Mutations at the interface of an antibody Fv with bacterial 4a-hydroxytetrahydrobiopterin dehydratase

Target, 4a-hydroxytetrahydrobiopterin dehydratase: MDKLTEEQINESMSSLPGWKHESGSIKKVFKTSSYPASMGFVTAIGGYCQKRNHHPDYILMKFKEVEVSFSTHSAGGITENDIEIARDLEKIPI

Starting Fv: VH: QVQLVQSGAEVKKPGASVKVSCKGSGYSFRFGVIHWVRQAPGQRLEWIGEIYNRDGDTKYNQKFKGRVTLTVDISASTAYMELSSLRSEDTAVYYCARFRSLNNYFFFDIWGQGTLVTVSS VL: DVVMTQSPLSLPVTPGEPASISCRSSQSLLDSYDDNYLNWYLQKPGQSPQLLIYGASNRFSGVPDRFSGSGSGTDFTLKISRVEAEDVGVYYCMQVSQRPLTFGQGTKVEIK

Structure prediction before any mutation:
């Protein structure tokens, strides 16, 4: 999977409101209604990532927040895989 | 030169449908998101919806859900908005706009020239 | 829906004088990274809207430095340090924090 150009990243990020592109990764904090909702959301993230065989840099679960970060280490940056998994996560009900 | 060029003005009767086109040029259209916004005479701008050009995924303002359909033809670099069951209050200038991310902020950087749709009997 | 309220709705100005436009949102426009999702547009007579300010305070490319934006959360201000004849039109604030995207009522700036 090829590394996206800066312009391609900017255009792709237009479909991901609330996501940030920093230091070669894309990331977002998702706010949840409760601790069990946060745990359920983390589990759902795991499912989507496993299905795509594309896993996050990290998932950070706090009481009512979950932060997730994606990059494609083998490409040295952001690829379409990162954009598409982020779009999948936006479809998860919280 | 990046631009969005819309189809020409339309006059329609109540109950009809209208389909407005928006052709993009000068950029990688398939990676983009096109939004549709309208402005009735003397009124504020009103968001209609958006479409992700790559896969056709859409989000609509609930005020228009059931009457509006957004589509894209990637090979023609063209987005379309179809509004059905037209009423006189749908008389407005309809804009397409490119939604862009820069420095982690989001905005419309390029707008089409607008398409006047007039609904009258 | 996030309600955007502008003040004033009509702003006659003398050329060379400053102008200030207020925009208030019904909900905070800050995200979890403390970025404000508020933009300012100018619609000149007979034209499509054009971007002036994004992220509350960032001038878009090509926008003169007499335009500045400030504010955070729910209260935002657009200032024009010295109004010129070409600045006439309707100014809109717009939130991009959540769907549906919503605009203020507009502030009509006229030379008088």
């Amino acid at each position: 999977m090829d590394k996206l150009t800066e312009e391609q990243i900017n255009e792709s990020m237009s479909s991901l409101p609330g996501w940030k592109h920093e230091s070669g990764s894309i990331k977002k904090v998702f706010k949840t209604s409760s601790y069990p909702a946060s745990m359920g959301f983390v589990t759902a993230i795991g499912g989507y990532c496993q299905k795509r065989n594309h896993h996050p840099d990290y998932i950070l679960m706090k009481f009512k927040e979950v932060e997730v970060s994606f990059s494609t280490h083998s490409a040295g940056g952001i690829t379409e895989n990162d954009i598409e998994i982020a779009r999948d996560l936006e479809k998860i009900p919280i | 030169q990046v631009q969005l060029v819309q189809s020409g003005a339309e006059v329609k009767k109540p109950g009809a449908s209208v389909k407005v086109s928006c052709k993009g040029s000068g950029y990688s259209f398939r990676f983009g998101v096109i939004h549709w916004v309208r402005q009735a005479p003397g009124q504020r701008l009103e968001w209609i919806g958006e479409i992700y050009n790559r896969d056709g995924d859409t989000k609509y303002n609930q005020k228009f859900k059931g009457r509006v359909t957004l589509t894209v033809d990637i090979s023609a670099s063209t987005a379309y908005m179809e509004l059905s069951s037209l009423r006189s209050e749908d008389t407005a200038v309809y804009y397409c706009a490119r939604f862009r991310s820069l420095n982690n902020y989001f905005f419309f950087d390029i707008w089409g020239q607008g398409t006047l749709v007039t609904v009258s009997s | 829906d996030v309600v955007m309220t502008q003040s004033p709705l009509s702003l006659p100005v003398t050329p060379g004088e400053p102008a200030s436009i207020s925009c208030r949102s019904s909900q905070s426009l800050l995200d979890s990274y403390d970025d404000n999702y508020l933009n300012w547009y100018l619609q000149k007579p007979g034209q499509s809207p054009q971007l002036l300010i994004y992220g509350a305070s960032n001038r878009f490319s090509g926008v003169p430095d007499r335009f500045s934006g400030s504010g955070s959360g729910t209260d935002f201000t657009l200032k024009i340090s010295r109004v010129e004849a070409e600045d006439v039109g309707v100014y809109y604030c717009m939130q991009v924090s959540q769907r549906p995207l919503t605009f203020g009522q507009g502030t009509k700036v006229e030379i008088k």

The site spans two helical stretches of the target, E7 to S15 and E80 to K91, the loop from L16 to W19, and strand residues including K20, H21, K27, V29 and E67. The heavy chain mainly faces the helices and loop, and the light chain faces the strands. Antibody residues carry the prefix H: or L:, target residues carry none, and numbering is sequential along each chain. All structures and binding effects described here are computed, with none measured in the laboratory. Each mutant is made from and compared with the current lead, initially the starting Fv.

L:Y33->N is predicted to weaken binding. This CDR-L1 tyrosine lies against K20, K27 and V29 and hydrogen bonds to E67, whereas asparagine makes no lasting contact. The salt bridge from L:D31 to K20 also disappears. The smaller side chain appears unable to span the strand surface.

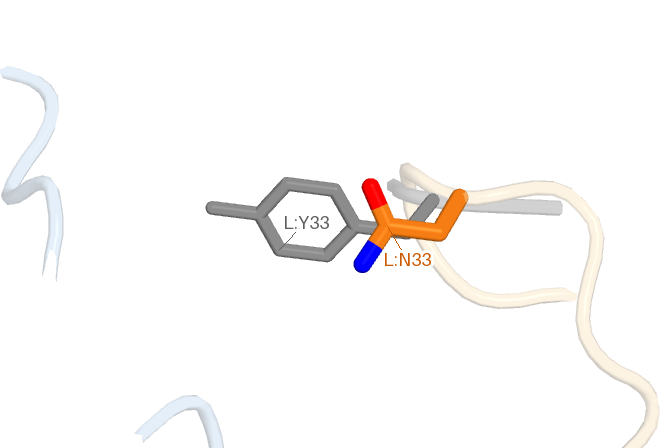
L:Y33->N, with the old binder overlaid on the new pose, the old side chain gray and the new one orange; target residues, otherwise blue, are too distant to be drawn. The close-ups each come from a single predicted structure, whose polar contacts are dashed; some don't hold up in repeat predictions, and the text doesn't count them.

H:N104->Y ranks far lower. The CDR-H3 asparagine rests against K20 and hydrogen bonds to the backbone of H21. The mutant cannot be placed reliably on the target, so its contacts offer no explanation, although the ring may simply be too bulky here.

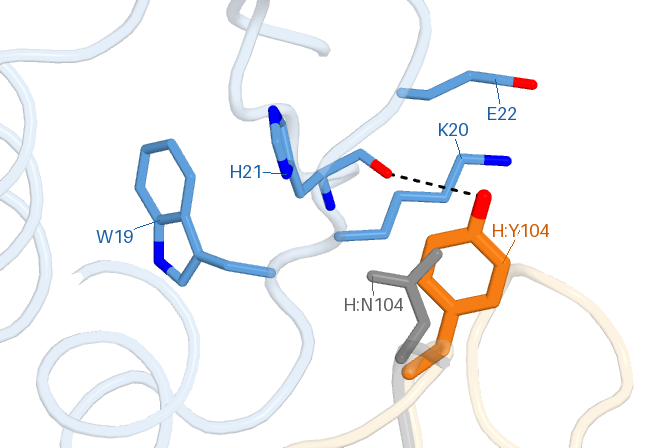
H:N104->Y with target W19, K20, H21 and E22.

H:N104->I + L:D35->A is predicted to weaken binding greatly. Isoleucine still touches K20, but its nonpolar side chain cannot make the hydrogen bond to H21. In CDR-L1, alanine removes a salt bridge to K20, and the bridge from L:D31 goes too. The cost cannot be divided between the two mutations.

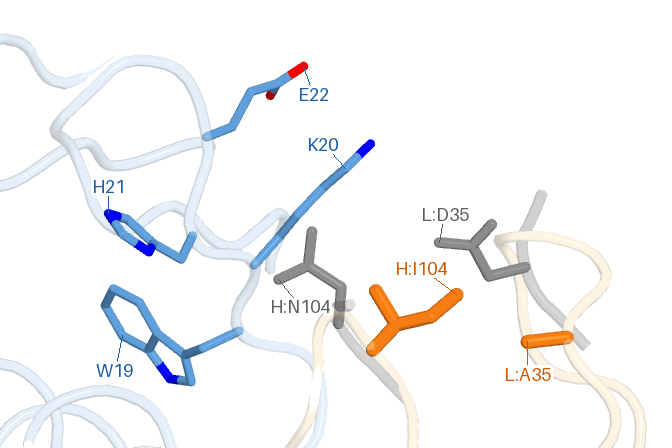
H:N104->I + L:D35->A with target W19, K20, H21 and E22.

H:F31->L + H:V33->T ranks higher and becomes the current lead. Both positions lie in CDR-H1. Leucine keeps the phenylalanine's contacts with Q8 and E11. Threonine sits against S14 and S15 as valine does, but also hydrogen bonds to S14 through its side chain and backbone, while H:F99 gives up its backbone bond to that serine. Nearby, H:Y27 and H:R100 reach E11, and H:S101 gains a backbone-to-backbone hydrogen bond with N10. A hydroxyl plausibly suits this serine-lined patch, though neither mutation is tested alone.

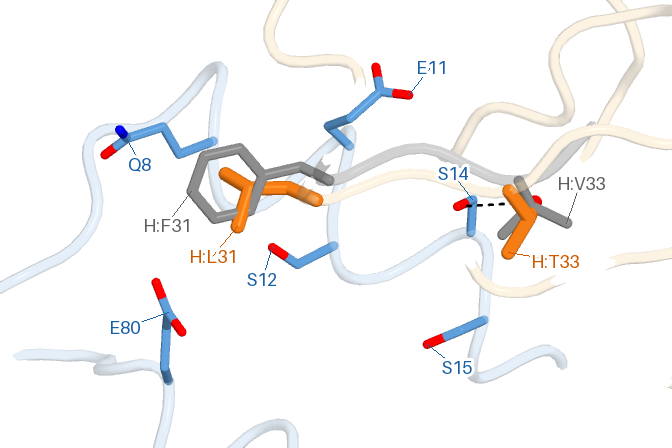
H:F31->L + H:V33->T with target Q8, E11, S12, S14, S15 and E80.

H:R54->K is predicted to strengthen binding and is carried forward. In CDR-H2, lysine preserves the arginine's salt bridges to E80 and E84 but no longer packs against E80. H:L31 now touches E80, and H:D57 gains a salt bridge to K91. The slimmer cation may satisfy the acidic helix while leaving its neighbors more room.

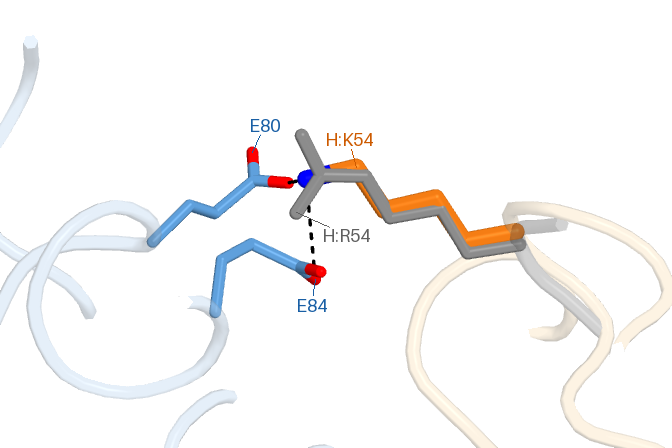
H:R54->K with target E80 and E84.

H:G32->R + H:N104->H ranks far below the current lead. Where glycine only grazes E11 and S14, arginine forms a salt bridge to E11, but H:Y27 loses E11 and H:L31 loses both Q8 and E11. Histidine retains the K20 contact and the hydrogen bond to H21. Crowding of CDR-H1 is a plausible cause, although the larger residue at H:104 may contribute.

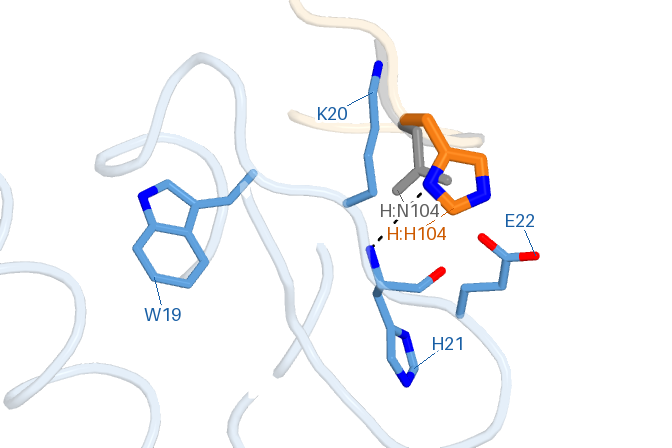
H:N104->H with target W19, K20, H21 and E22.

For H:R98->Q, the prediction is weaker binding. This CDR-H3 arginine forms a salt bridge with E11, while the shorter, neutral glutamine has no persistent partner on the target. H:L31 also loses contact with E11. The result suggests that this glutamate is best met by a long, positively charged side chain from H:98.

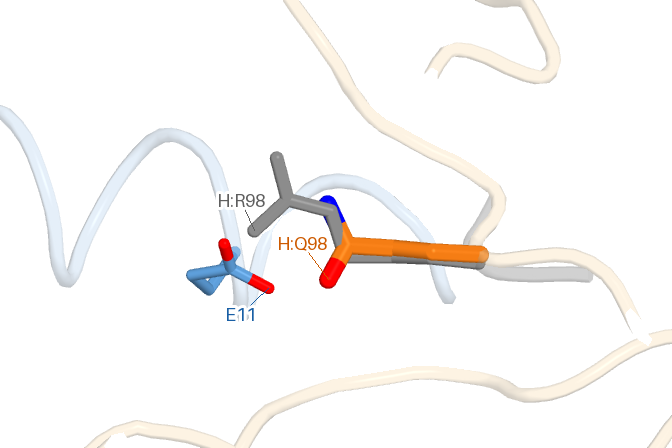
H:R98->Q with target E11.

H:T33->D + L:Y37->T ranks lower. Aspartate keeps a side-chain hydrogen bond to S14, but the backbone bond passes back to H:F99. Threonine at L:37 loses the tyrosine's contact with G18 and its hydrogen bond to K20, and H:S101 no longer packs against N10 and M13. Either the added charge or the shortened reach could be responsible.

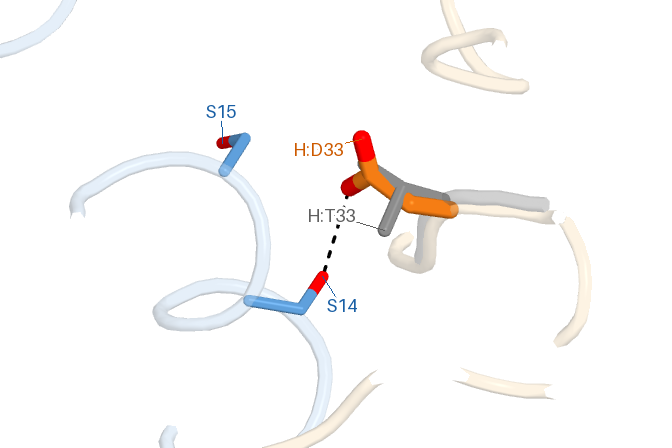
H:T33->D with target S14 and S15.

H:L102->Y + L:L101->Y is predicted to strengthen binding, and both mutations join the current lead. At H:102, tyrosine only brushes N10, as leucine does. The CDR-L3 tyrosine just reaches P17, where leucine has no regular contact. H:F99 also settles against P17, while the contacts of H:D57 with K91 and H:F106 with M13 are lost. Better enclosure of the proline may help, but these small shifts do not clearly explain the gain.

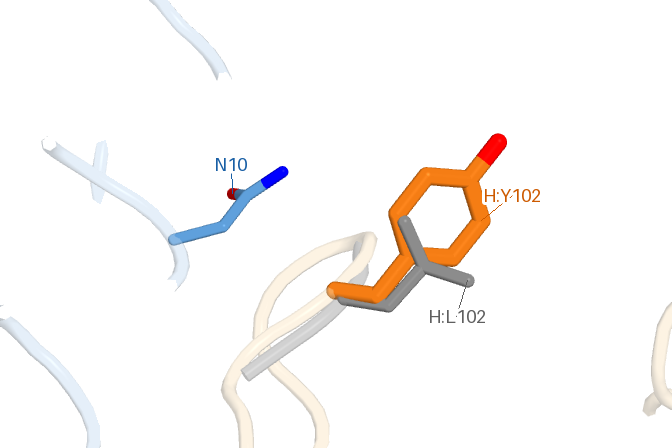
H:L102->Y with target N10.

H:L31->F + L:Y37->M ranks below this lead. Phenylalanine retains Q8 and E80 and trades E11 for contact with target L4 and a backbone hydrogen bond with S12. Methionine loses G18 and only skims K20, having no hydroxyl to offer it, and H:F99 leaves P17. Both mutations give up contacts, so the cause remains open.

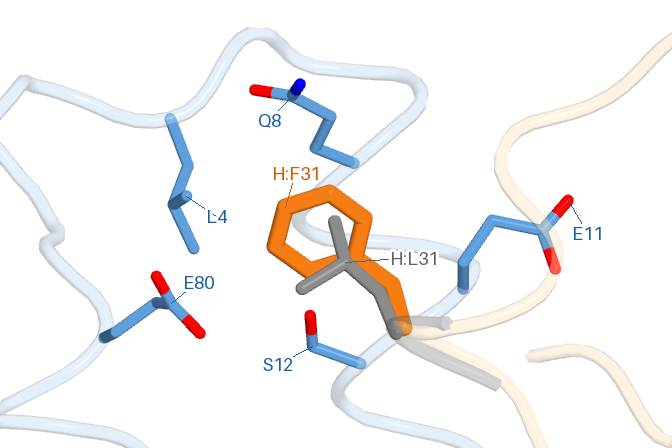
H:L31->F with target L4, Q8, E11, S12 and E80.

H:L31->F + H:T33->V, which restores the starting CDR-H1, is predicted to weaken binding. Phenylalanine touches Q8 and E11 but not E80, and valine covers S14 and S15 without hydrogen bonding. H:Y27 loses E11, and H:Y52 loses a hydrogen bond to E84. The preference for the leucine and threonine pair thus holds in this background as well.

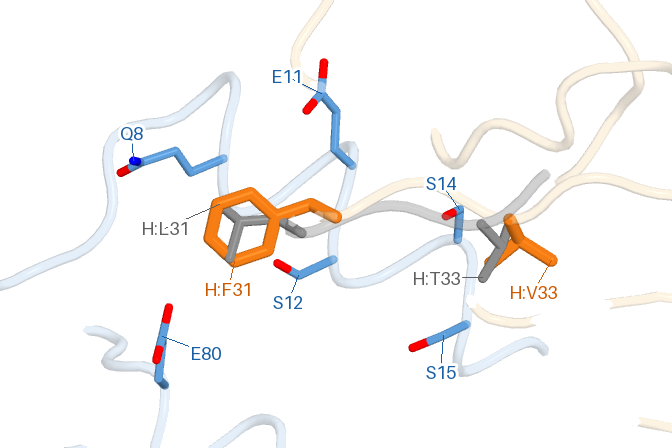
H:L31->F + H:T33->V with target Q8, E11, S12, S14, S15 and E80.

H:G32->L ranks lower. Leucine packs against E11, which glycine hardly reaches, but H:Y27 and H:L31 both lose that residue, and H:L31 also loses E80. The mutant with arginine here shows a similar pattern. A large side chain at H:32, charged or not, seems to gain its contact at the expense of its neighbors.

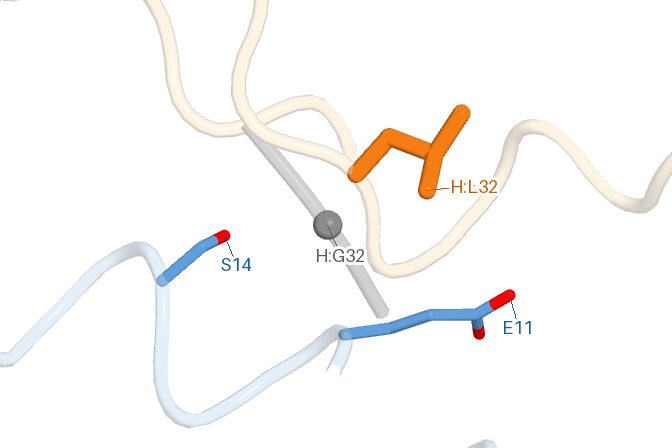
H:G32->L with target E11 and S14.

H:R100->Q + H:S101->Q leaves predicted binding about unchanged and is not carried forward. At H:100, the salt bridge to E7 gives way to contact with N10 and hydrogen bonds to the side chain and backbone of E11, apparently an even exchange. Glutamine at H:101 keeps the serine's contacts with N10 and M13, including a backbone hydrogen bond that needs no particular side chain.

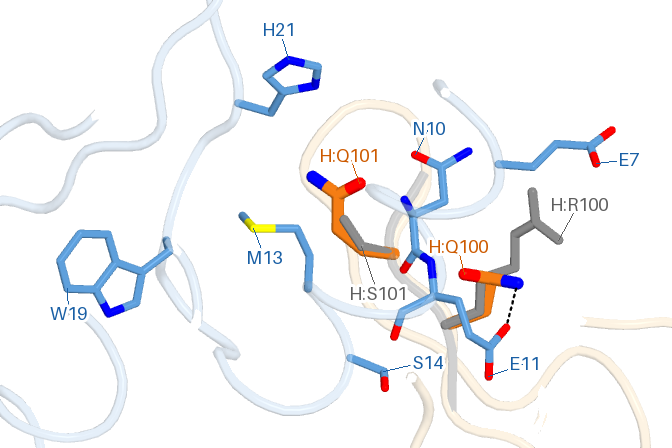
H:R100->Q + H:S101->Q with target E7, N10, E11, M13, S14, W19 and H21.

H:L31->A + L:Y33->H is predicted to weaken binding sharply. Alanine replaces the leucine's packing against Q8, E11 and E80 with glancing contacts along the first helix. Histidine holds only K20, whereas the tyrosine also covers K27, K28 and V29 and hydrogen bonds to E67 and the V29 backbone. Shrinking side chains on both sides of the interface probably accounts for the large drop.

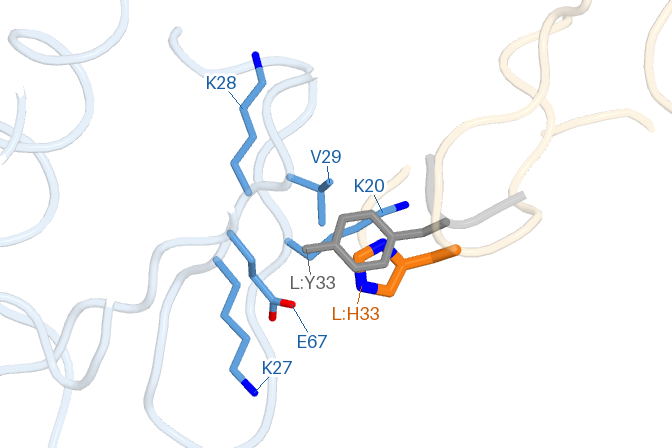
L:Y33->H with target K20, K27, K28, V29 and E67.

H:L31->F + L:S32->V ranks lower. Phenylalanine again exchanges E11 for target L4 and S12, and H:F99 again leaves P17. Valine touches K31 instead of the serine's partner V29, and the adjacent L:Y33 loses K27 and K28. Every mutant that reintroduces phenylalanine at H:31 ranks lower, which suggests a poorer fit, although each carries a second mutation.

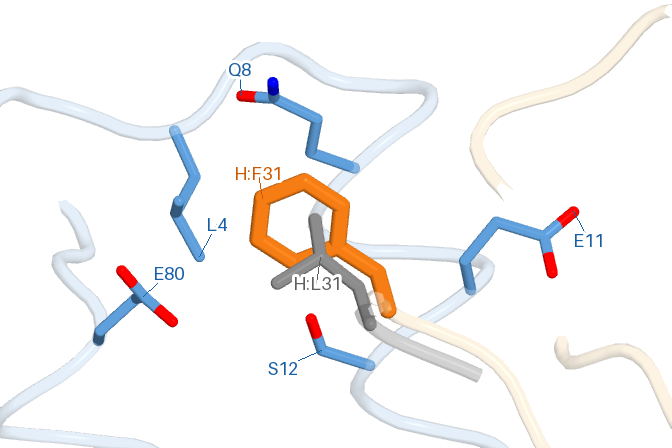
H:L31->F with target L4, Q8, E11, S12 and E80.

H:R100->Q + L:D31->N ranks about level with the current lead, which is retained. Glutamine again swaps E7 for N10 and E11. Asparagine at L:31 loses the salt bridge to K20, and the bonds from L:D35 and L:Y37 to that lysine also vanish. These polar contacts may be worth little overall, as is common when water competes for them.

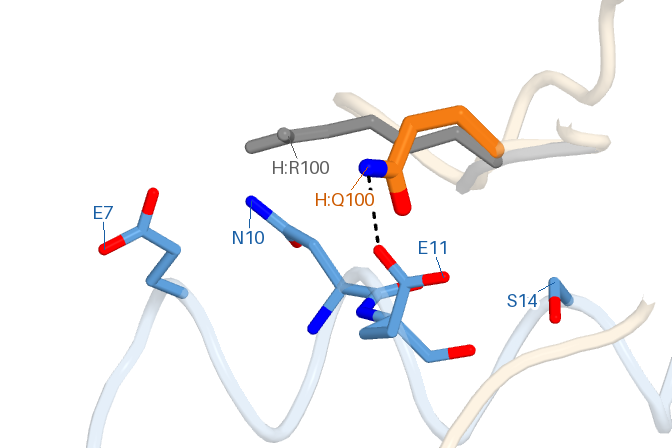
H:R100->Q with target E7, N10, E11 and S14.

H:D57->E + L:D31->N has little effect on predicted binding and is not adopted. In CDR-H2, the longer glutamate keeps the salt bridge to R87 and adds one to K91. The light chain loses the same polar contacts with K20 as in the preceding mutant. The gain and loss may cancel, or both may be small.

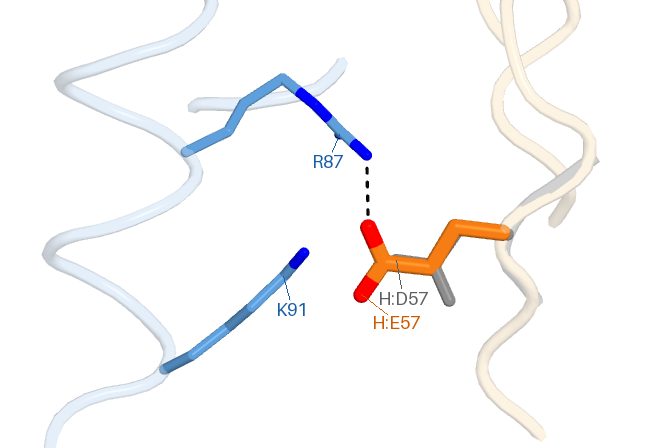
H:D57->E with target R87 and K91.

The best design overall carries H:F31->L + H:V33->T + H:R54->K + H:L102->Y + L:L101->Y. It ranks far higher than the starting Fv, and its interface is predicted with confidence.

Final Fv: VH: QVQLVQSGAEVKKPGASVKVSCKGSGYSFRLGTIHWVRQAPGQRLEWIGEIYNKDGDTKYNQKFKGRVTLTVDISASTAYMELSSLRSEDTAVYYCARFRSYNNYFFFDIWGQGTLVTVSS VL: DVVMTQSPLSLPVTPGEPASISCRSSQSLLDSYDDNYLNWYLQKPGQSPQLLIYGASNRFSGVPDRFSGSGSGTDFTLKISRVEAEDVGVYYCMQVSQRPYTFGQGTKVEIK

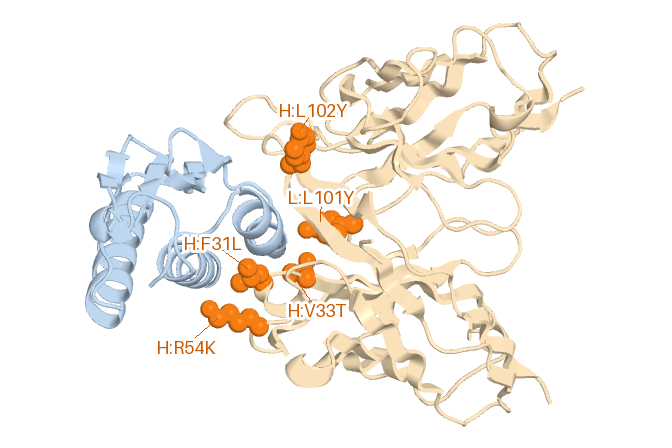
The whole final complex, with the target pale blue, the binder pale orange and side chains that differ from the start shown as orange spheres.

Against the first helix, the predictions favor a compact CDR-H1, with leucine at H:31 against Q8 and E11, glycine at H:32, and threonine at H:33 hydrogen bonding to S14. The leucine and threonine are supported as a pair. E11 is best served by arginine at H:98. On the second helix, the favored design matches charges, with H:R30 facing E80, H:D57 facing R87, and lysine preferred to arginine at H:54 beside E80 and E84. On the strands, the predictions favor a small, polar asparagine at H:104 for the H21 backbone and a tyrosine at L:33, whose ring and hydroxyl reach from K20 to V29 and E67. Tyrosines at H:102 and L:101 are favored together despite little direct contact.

The predictions argue against bulk at H:32 or H:104, smaller residues at L:33 and loss of the charge at H:98. Replacing L:Y37 or L:S32 also looks unfavorable, though only double mutants test this. H:100, H:101, H:57 and L:31 tolerate the polar substitutions tried. A new contact is not enough to raise predicted affinity at this site, particularly when it displaces those of neighboring residues.